User: The target is Protein beta from Pseudomonadota, possibly a single domain of it: MRALDEVNYIPLLSLRPAEMQALEELPERDKDLLLPFFQLGPWTTAHHLSSALTRMEESYGDRPCFVTLAEPDQNGGDRPVHQQLAALRNPENGYDAWCKFIENQSNFIPAVQLHTPTQLNTQVSRLHSLGRGLIVSVEQAGFAGLTALAQIIGTLTDAGSGVVFLLDFGKIRDANAVEGRALDLSQQVLQVAPQSFISISASSFPDSFGTCTGQEIYERVAFNNAASKAGTRLIYSDRGSARAERQLGGGGPPIPRIDYPLRGEWKFFRSEDGEDRIAAYIEQAQDVIRSSDWDADLRIWGTQMIERTALGDHSAIVSPKRSTAARINIHLHRQLFYGNPDAMYDTDDEWSD

The starting minibinder is: DYEEIFEEFKERFSKMVERLSEKFKGKSSKYYKDEFFDLIIKFIRWFIRKIRRRFRDDDDDEIRELIYEFYLYAYKVVKKVLKKLFKR

The predicted pose of the binder on its target:
């Protein structure tokens, strides 16, 4: 089990190609420090849940990780994997199916399913007995009942020992939506579950990019403000600069765009002439490197993809998926080292002729 | 001055690319392309760090423009080599 008092970042990640590639390509050191919260769902068009589990292992190995079930996709169809996921949501006998699934995946730290309250005590007792820890993820609709829930969990888990309460604010449009409410909720939980940990999660990555050339990372601003006033340690969470909700297609292929995450904002690079998509990505990558925001010393997969694109490598950033993967990779890395930015740099590269 | 440094970059980068072209000759596969670009990027970043140390007190905007010119030149050289070395 990870030492939760040393974890500083719990990103919520979905089983989507860009997110899994971004995670897979993080340095091994990053993966050892990160504690991702996987939203388990179908892997692309695969028929079986085992494909999703294999992809998780390919991206993150057998490291401890938090796992919950993604919300069912209304457009997902009726493949065997949908039936497998539905079976894991069955509340019978204290969510027996979910508990057995977790028992069979030794590296999974389970989320507590909350939909059927009469099954809560049995589920929590069984999952807690595994000694791996728990995560209790509560969305805004559940905030009114949070104190009562935390009281129950605390009673069953030795005052919340090994428990993370993740307060998921979802999509936000500014930092003020989160700060005061997060402080109040954190105090309420810790009053009744004083051994627990609090994670604050939100997502602000924009849905559309009209004339926007950059945006603050409101979830980080809100977290920093709340953490500075909390009197206890809070754990940062977000969606890794992915959107909180699935985007439906807008009626045409996306215009090429490269997004460059900084410590506290994202910068967006688009070209006026998007007809030649390969040329557009090359130009955008060169614009990133030219910008005053470019950090030539930051060497990770995502920044190398930008450099390779700028050098004409058509296999680097050639699609929206690859662009998104590069963004998420850089964002995860920068946020992981937010409080210790010197640690995010590689050792010096040596070169001899 | 900056013109002298740019000429040094062009000379050294071209020599380095020639050496890499010999190293990867006959190894025209996708996975060798990753190694090729990794080495090119290592050289560029090393040279940038050398320049930043040498011109530490100079205007940051002028150094950024010089670095941008490095990448533009490198793009031209690499584009030619990619057509020969990793065809398709």
């Amino acid at each position: 089990m990870r030492a939760l008092d040393e974890v500083n970042y719990i990103p919520l990640l979905s089983l989507r190609p860009a997110e899994m590639q971004a995670l897979e390509e993080l340095p091994e050191r990053d993966k050892d420090l990160l504690l991702p919260f996987f939203q388990l769902g179908p892997w692309t068009t695969a028929h079986h849940l085992s494909s999703a589990l294999t992809r998780m292992e390919e991206s993150y190995g057998d490291r401890p990780c938090f796992v919950t079930l993604a919300e069912p996709d209304q457009n997902g169809g009726d493949r065997p994997v949908h039936q497998q996921l539905a079976a894991l949501r069955n509340p019978e006998n204290g969510y027996d199916a979910w508990c057995k699934f977790i028992e069979n995946q030794s590296n999974f730290i389970p989320a507590v399913q909350l939909h059927t309250p009469t099954q809560l005590n049995t589920q929590v007792s069984r999952l807690h007995s595994l000694g791996r820890g728990l995560i209790v993820s509560v969305e805004q609709a559940g905030f009114a009942g949070l104190t009562a829930l935390a009281q129950i969990i605390g009673t069953l888990t030795d005052a919340g020992s090994g428990v993370v309460f993740l307060l998921d604010f979802g999509k936000i449009r500014d930092a003020n939506a989160v700060e005061g409410r997060a402080l109040d909720l954190s105090q309420q939980v810790l009053q009744v579950a004083p051994q627990s940990f609090i994670s604050i999660s939100a997502s602000s990555f924009p849905d559309s990019f009209g004339t926007c050339t950059g945006q603050e990372i409101y979830e980080r601003v809100a977290f920093n403000n709340a953490a500075s006033k909390a009197g206890t340690r809070l754990i940062y969470s977000d969606r890794g600069s992915a959107r909180a909700e699935r985007q439906l297609g807008g009626g045409g292929p996306p215009i090429p765009r490269i997004d460059y995450p900084l410590r506290g904002e994202w910068k967006f690079f688009r070209s006026e002439d998007g007809e030649d998509r390969i040329a557009a990505y090359i130009e955008q990558a060169q614009d990133v490197i030219r910008s005053s925001d470019w950090d030539a010393d930051l060497r990770i997969w995502g920044t190398q993809m930008i450099e390779r694109t700028a050098l004409g490598d058509h296999s680097a950033i050639v699609s929206p998926k690859r662009s998104t993967a590069a963004r998420i990779n850089i964002h995860l890395h920068r946020q992981l080292f937010y409080g210790n930015p010197d640690a995010m740099y590689d050792t010096d590269d040596e070169w001899s002729d | 001055d900056y013109e002298e440094i740019f000429e040094e970059f062009k000379e050294r980068f071209s020599k380095m690319v020639e050496r890499l072209s010999e190293k990867f000759k006959g190894k025209s596969s996708k996975y060798y392309k990753d190694e090729f670009f990794d080495l090119i990027i290592k050289f560029i970043r090393w040279f940038i760090r050398k320049i930043r140390r040498r011109f530490r007190d100079d205007d940051d905007d002028e150094i950024r423009e010089l670095i941008y010119e490095f990448y533009l030149y490198a793009y031209k050289v690499v584009k030619k080599v990619l057509k020969k070395l990793f065809k398709r």

Model: Every structure here is predicted, and every effect reflects a computed interface score rather than a measurement.

User: What do the binder substitutions F37V and F43Y do?

Model: The variant is far inferior by the score and has no reliable placement on the target. In the starting binder's second helix, Phe37 rests against target Arg308, Leu311 and Asp313, and Phe43 against target Trp351. Shrinking one and adding a hydroxyl to the other may disturb both patches.

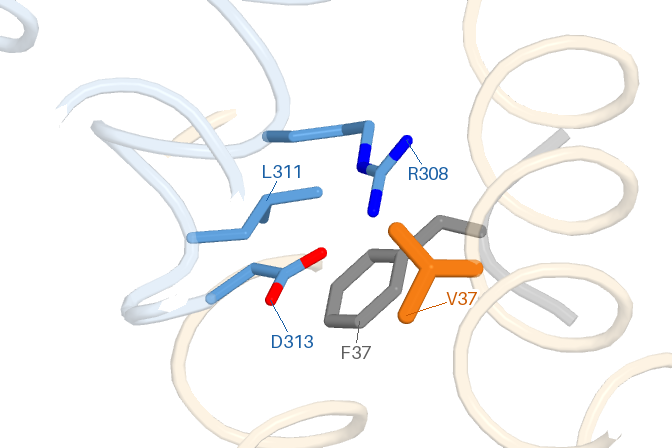
F37V beside target Arg308, Leu311 and Asp313, with the old side chain gray, the new one orange and target residues blue. Only one of the repeated predictions is pictured each time, with dashes for its possible hydrogen bonds; the text follows the consensus of the predictions, so the two can differ.

User: What about I41V with A74G?

Model: By the score this is far superior, and it becomes the parent sequence. Binder Val41 keeps isoleucine's contacts with target Glu307 and Arg308 and adds Gln304, while binder Asp38 gains bonds to Gln304 and Arg308. Position 74, in the third helix, only grazes target Leu311 before and after. Smaller residues may let the helices settle better, though neither substitution can be credited alone.

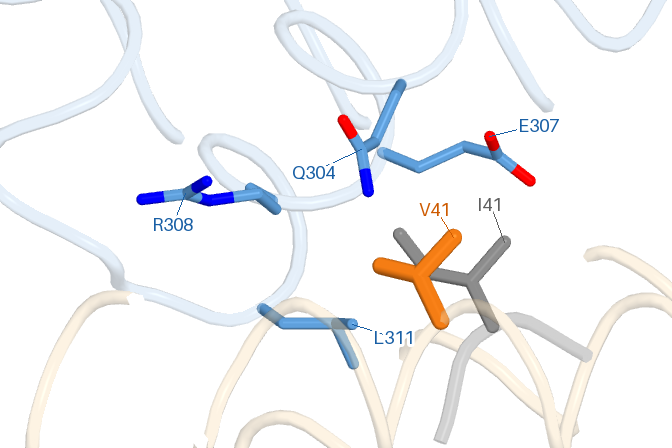
I41V with target Gln304, Glu307 and Arg308.

User: How do L39E and R45E fare?

Model: They are far inferior to the new parent by the score. Binder Leu39's packing against target Trp351 becomes a hydrogen bond. Binder Arg45 forms a salt bridge with target Glu307, whereas Glu45 puts a negative charge beside it, which is probably repulsive.

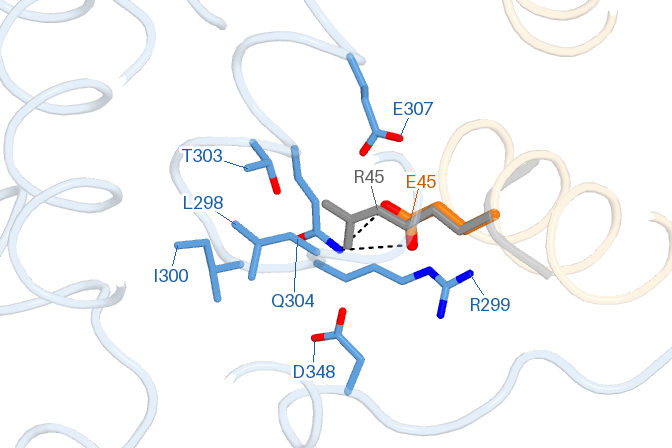
R45E with target Arg299, Gln304 and Glu307.

User: And F37E, R52I and L72T?

Model: The score rates this variant far inferior, and its binding position is uncertain. Binder Arg52 and Leu72 only brush target Asp297 and Gln286, respectively. Suspicion therefore falls on Glu37, which replaces a ring lying against target Leu311 and Asp313 with an acid.

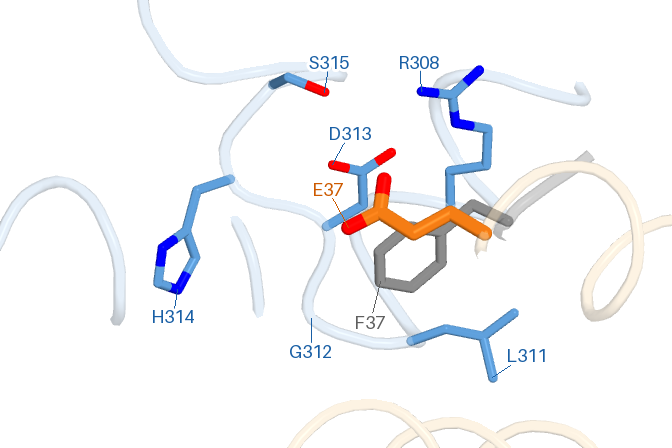
F37E overlaid on the parent's pose, with target Arg308, Leu311 and Asp313.

User: What happens with D58A, L72K and Y75F?

Model: The result is far inferior by the score, with no dependable model of the complex. In the parent, loop residue Asp58 makes no steady contact and Leu72 hardly any, while Tyr75 lies against target Ile282, Leu311 and Gly312. Its hydroxyl may matter, but the contacts do not settle the cause.

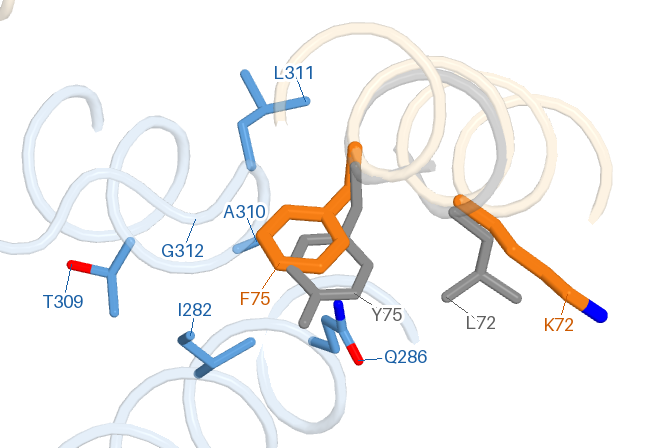
Y75F and L72K overlaid on the parent's pose, with target Ile282, Gln286 and Leu311.

User: What comes of V41Q and Y68E?

Model: This pair is far inferior by the score and cannot be placed with confidence. Gln41 brings a longer, polar side chain where valine fits against target Gln304, Glu307 and Arg308. Glu68 removes the third-helix ring that covers target Gln286 and Arg290. Either could spoil the packing.

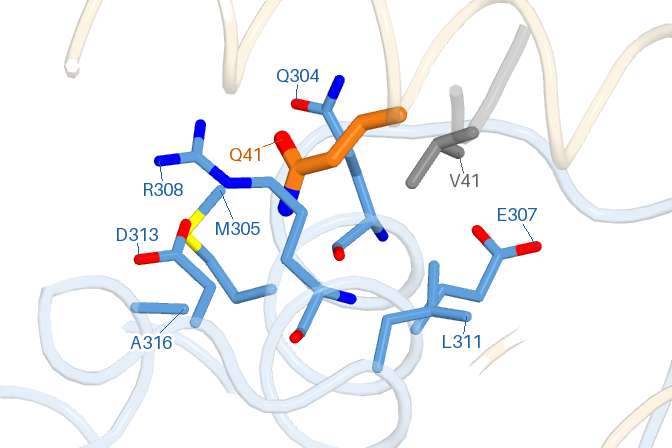
V41Q overlaid on the parent's pose, with target Gln304, Glu307 and Arg308.

User: How about F43L, E65K and Y68T?

Model: By the score, they are far inferior, and no trustworthy arrangement emerges. The binder gives up the rings that meet target Trp351, Gln286 and Arg290. Its Glu65 also pairs with target Arg290, so lysine there could turn attraction into repulsion.

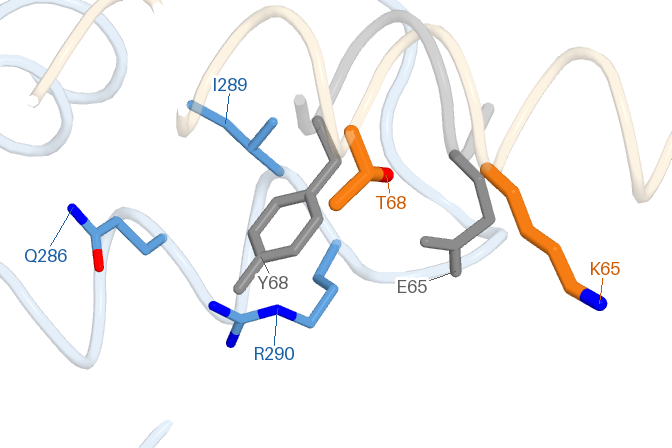
Y68T and E65K with target Gln286, Ile289 and Arg290.

User: What do D38H, R49H and G74D give?

Model: They give a far inferior variant by the score, with unresolved contacts. In the parent, Asp38 bonds to target Gln304 and Arg308, and Arg49 reaches the backbone of target Asp346. Histidines may not sustain those links, and Asp74 would put a charge near hydrophobic target Leu311.

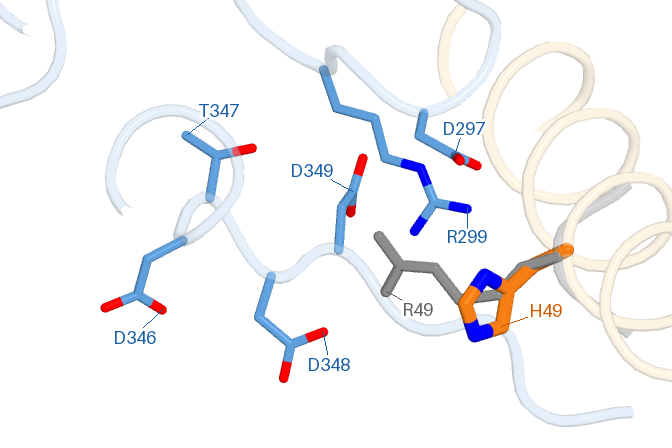
R49H with target Arg299, Asp346 and Asp348.

User: And L39F with R64Q?

Model: This variant is inferior by the score. Binder Phe39 meets target Trp351 as leucine does, while Gln64 trades arginine's contact with target Ser292 for a hydrogen bond to the Ile289 backbone. Binder Asp38 loses its salt bridge to target Arg308, which may contribute.

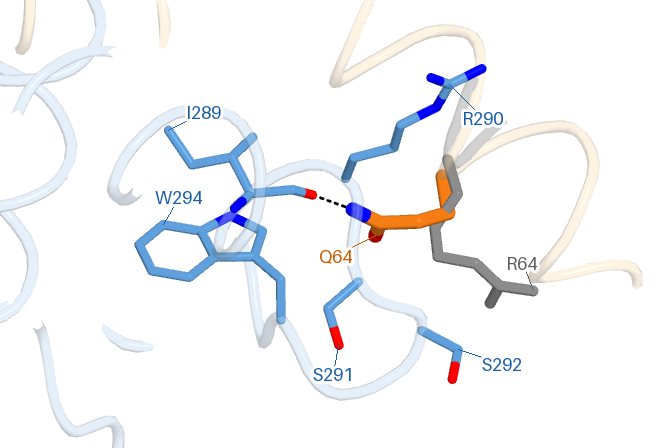
R64Q with target Ile289, Arg290 and Ser292.

User: How does R45E do alongside Y68F?

Model: The score marks the pair as inferior. Binder Phe68 preserves tyrosine's packing against target Gln286 and Arg290. Glu45 is the likelier cause, since it again replaces the salt bridge to target Glu307 with like charges and drops hydrogen bonds to target Ile300 and Thr303.

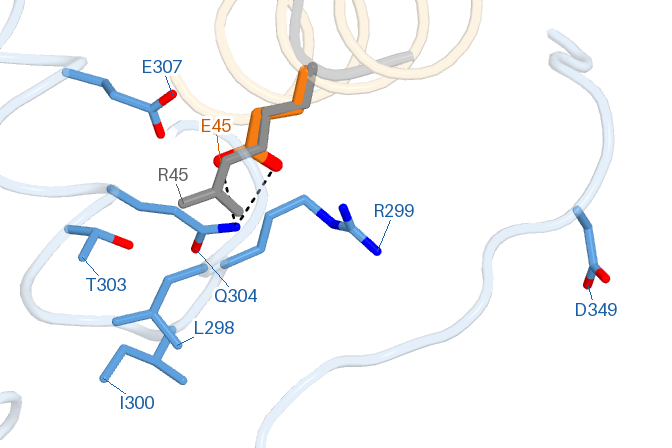
R45E with target Ile300, Thr303 and Glu307.

User: What about F37R, I44L and G74S?

Model: Together they are far inferior by the score, leaving the binder's position in doubt. The parent's Phe37 and Ile44 both press against target Leu311, and Gly74 skims it. Changing charge, branching and size around one leucine may disrupt its hydrophobic surroundings.

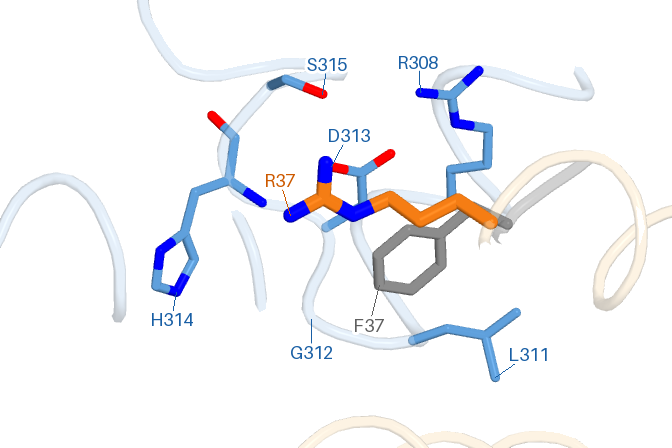
F37R overlaid on the parent's pose, with target Arg308, Leu311 and Asp313.

User: What happens with M16L, R45H and R88W?

Model: This variant is superior by the score and becomes the parent sequence. In the first helix, Leu16 keeps methionine's contact with target Trp351. His45 replaces arginine's salt bridge to target Glu307 with a hydrogen bond, bonds to the Ala296 backbone, and probably eases repulsion from target Arg299. At the binder's end, Trp88 lies against target Asp313 and His314, where arginine has no steady contact. Their separate contributions are unknown.

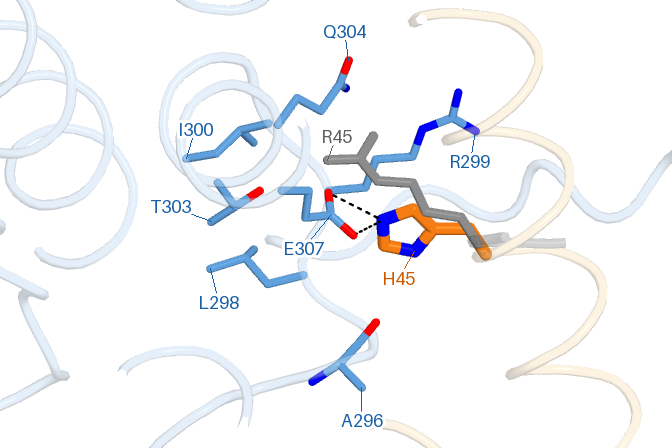
R45H with target Ala296, Arg299 and Glu307.

User: How do R12Y, E65K and Y71I fare?

Model: Against the new parent they are far inferior by the score, with no reliable docking. The substitutions remove the charges that pair binder Arg12 with target Asp353 and binder Glu65 with target Arg290. Binder Tyr71 contacts target Ile289 and Leu311 and also hydrogen-bonds to Glu307, which an isoleucine side chain cannot do.

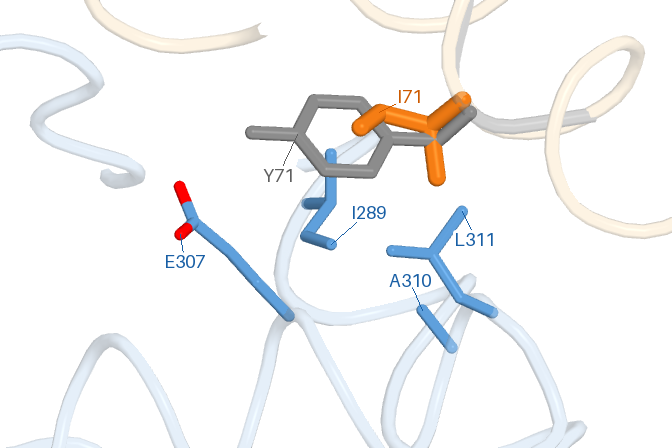
Y71I with target Ile289, Glu307 and Leu311.

User: And F43Y with R52F?

Model: By the score, this is far inferior. Binder Tyr43 retains the contact with target Trp351, but Phe52 exchanges Arg52's salt bridge to target Asp297, present in this parent, for packing against Ala296. That lost pairing may matter, although both variants containing Tyr43 fare poorly.

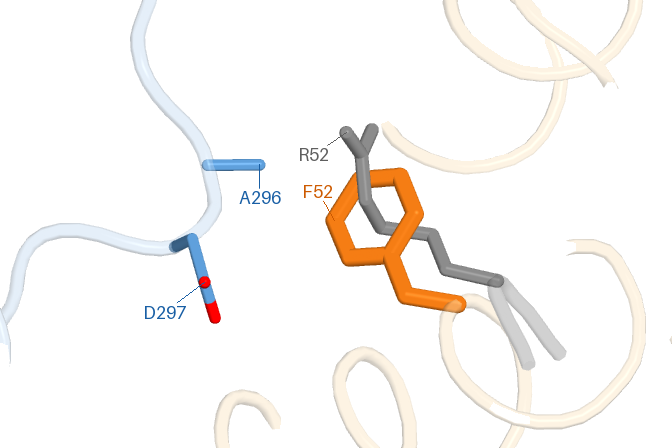
R52F with target Ala296 and Asp297.

User: What comes of W46V, I48K and Y68M?

Model: The variant is far inferior by the score. Binder Lys48 gains a salt bridge to target Glu307 and a bond to the backbone of Ala296, a residue isoleucine scarcely reaches. Met68 keeps tyrosine's partners and adds target Ile289, while Val46 keeps target Trp351 but loses Glu350. Binder His45 and Arg49 also lose bonds. The new contacts apparently cannot offset these losses and the removal of two aromatic side chains.

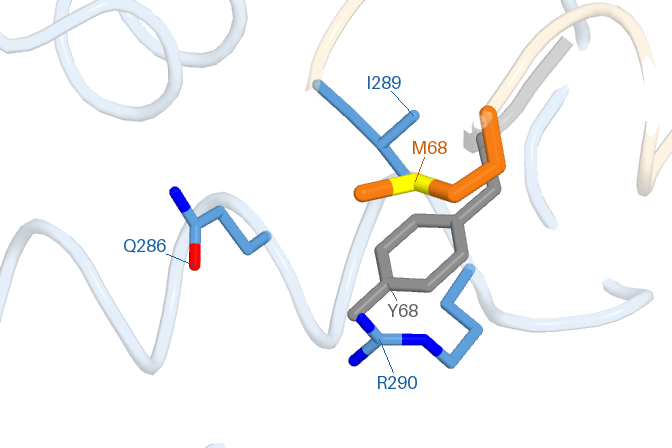
Y68M with target Gln286, Ile289 and Arg290.

User: What do F37M, E65W and W88D do?

Model: The variant is about level by the score, so the parent sequence stays. Binder Met37 keeps phenylalanine's contacts with target Arg308 and Asp313 and adds Leu311. Trp65 replaces the salt bridge to target Arg290 with packing, and Asp88 gives up tryptophan's contacts for a like charge near target Asp313. Gains and losses may cancel, or each may be small.

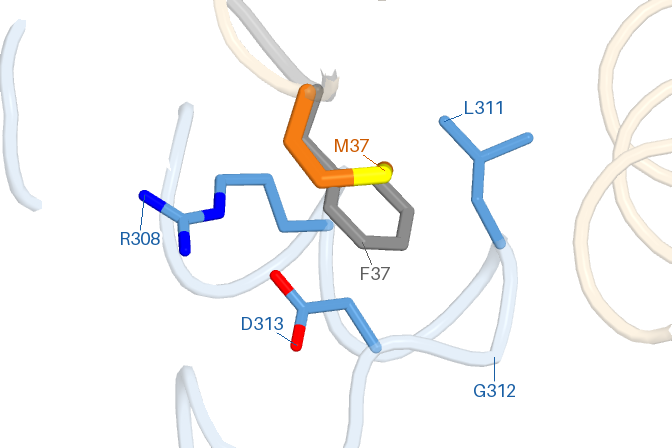
F37M with target Arg308, Leu311 and Asp313.

User: Which design is best overall?

Model: The one carrying M16L, I41V, R45H, A74G and R88W, which is far superior to the start by the score and has a confidently predicted interface: DYEEIFEEFKERFSKLVERLSEKFKGKSSKYYKDEFFDLIVKFIHWFIRKIRRRFRDDDDDEIRELIYEFYLYGYKVVKKVLKKLFKW

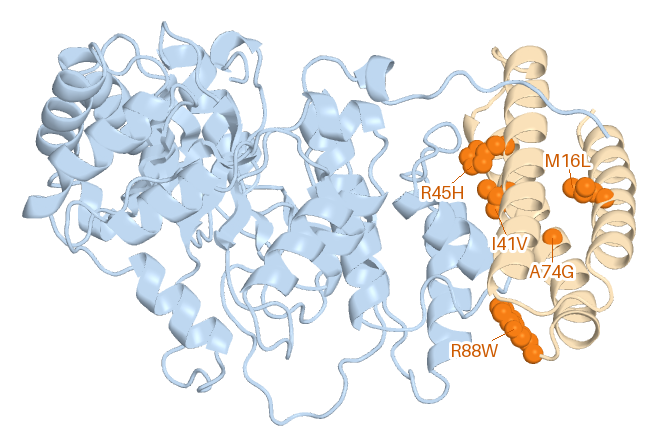
The whole final complex, with the target pale blue, the binder pale orange and side chains that differ from the start as orange spheres.

User: What does this target want from a binder?

Model: The predictions favor hydrophobic packing around two target residues. Leu311 is met by binder Ile40, Ile44, Tyr71 and Tyr75, and Trp351 by binder Leu16, Phe43 and Trp46. They also favor phenylalanine or perhaps methionine at binder position 37, the small pair Val41 and Gly74, and an aromatic ring at 68. Position 45 lies between oppositely charged target Arg299 and Glu307, where a hydrogen-bonding histidine appears to suit.

Complementary charges surround this packing in the model. Binder Arg12, Arg19, Arg49 and Arg53 pair with the target's acidic tail, binder Arg52 with target Asp297, and binder Asp34 and Asp38 with target Arg308. Binder Glu65 pairs with target Arg290, though tryptophan seems tolerated there.

The predictions disfavor glutamate at binder position 45, lysine at 65, a charge or valine at 37, and replacing the aromatic residues at 43, 46, 68, 71 and 75. Because every variant combines substitutions, these preferences for single positions remain inferences.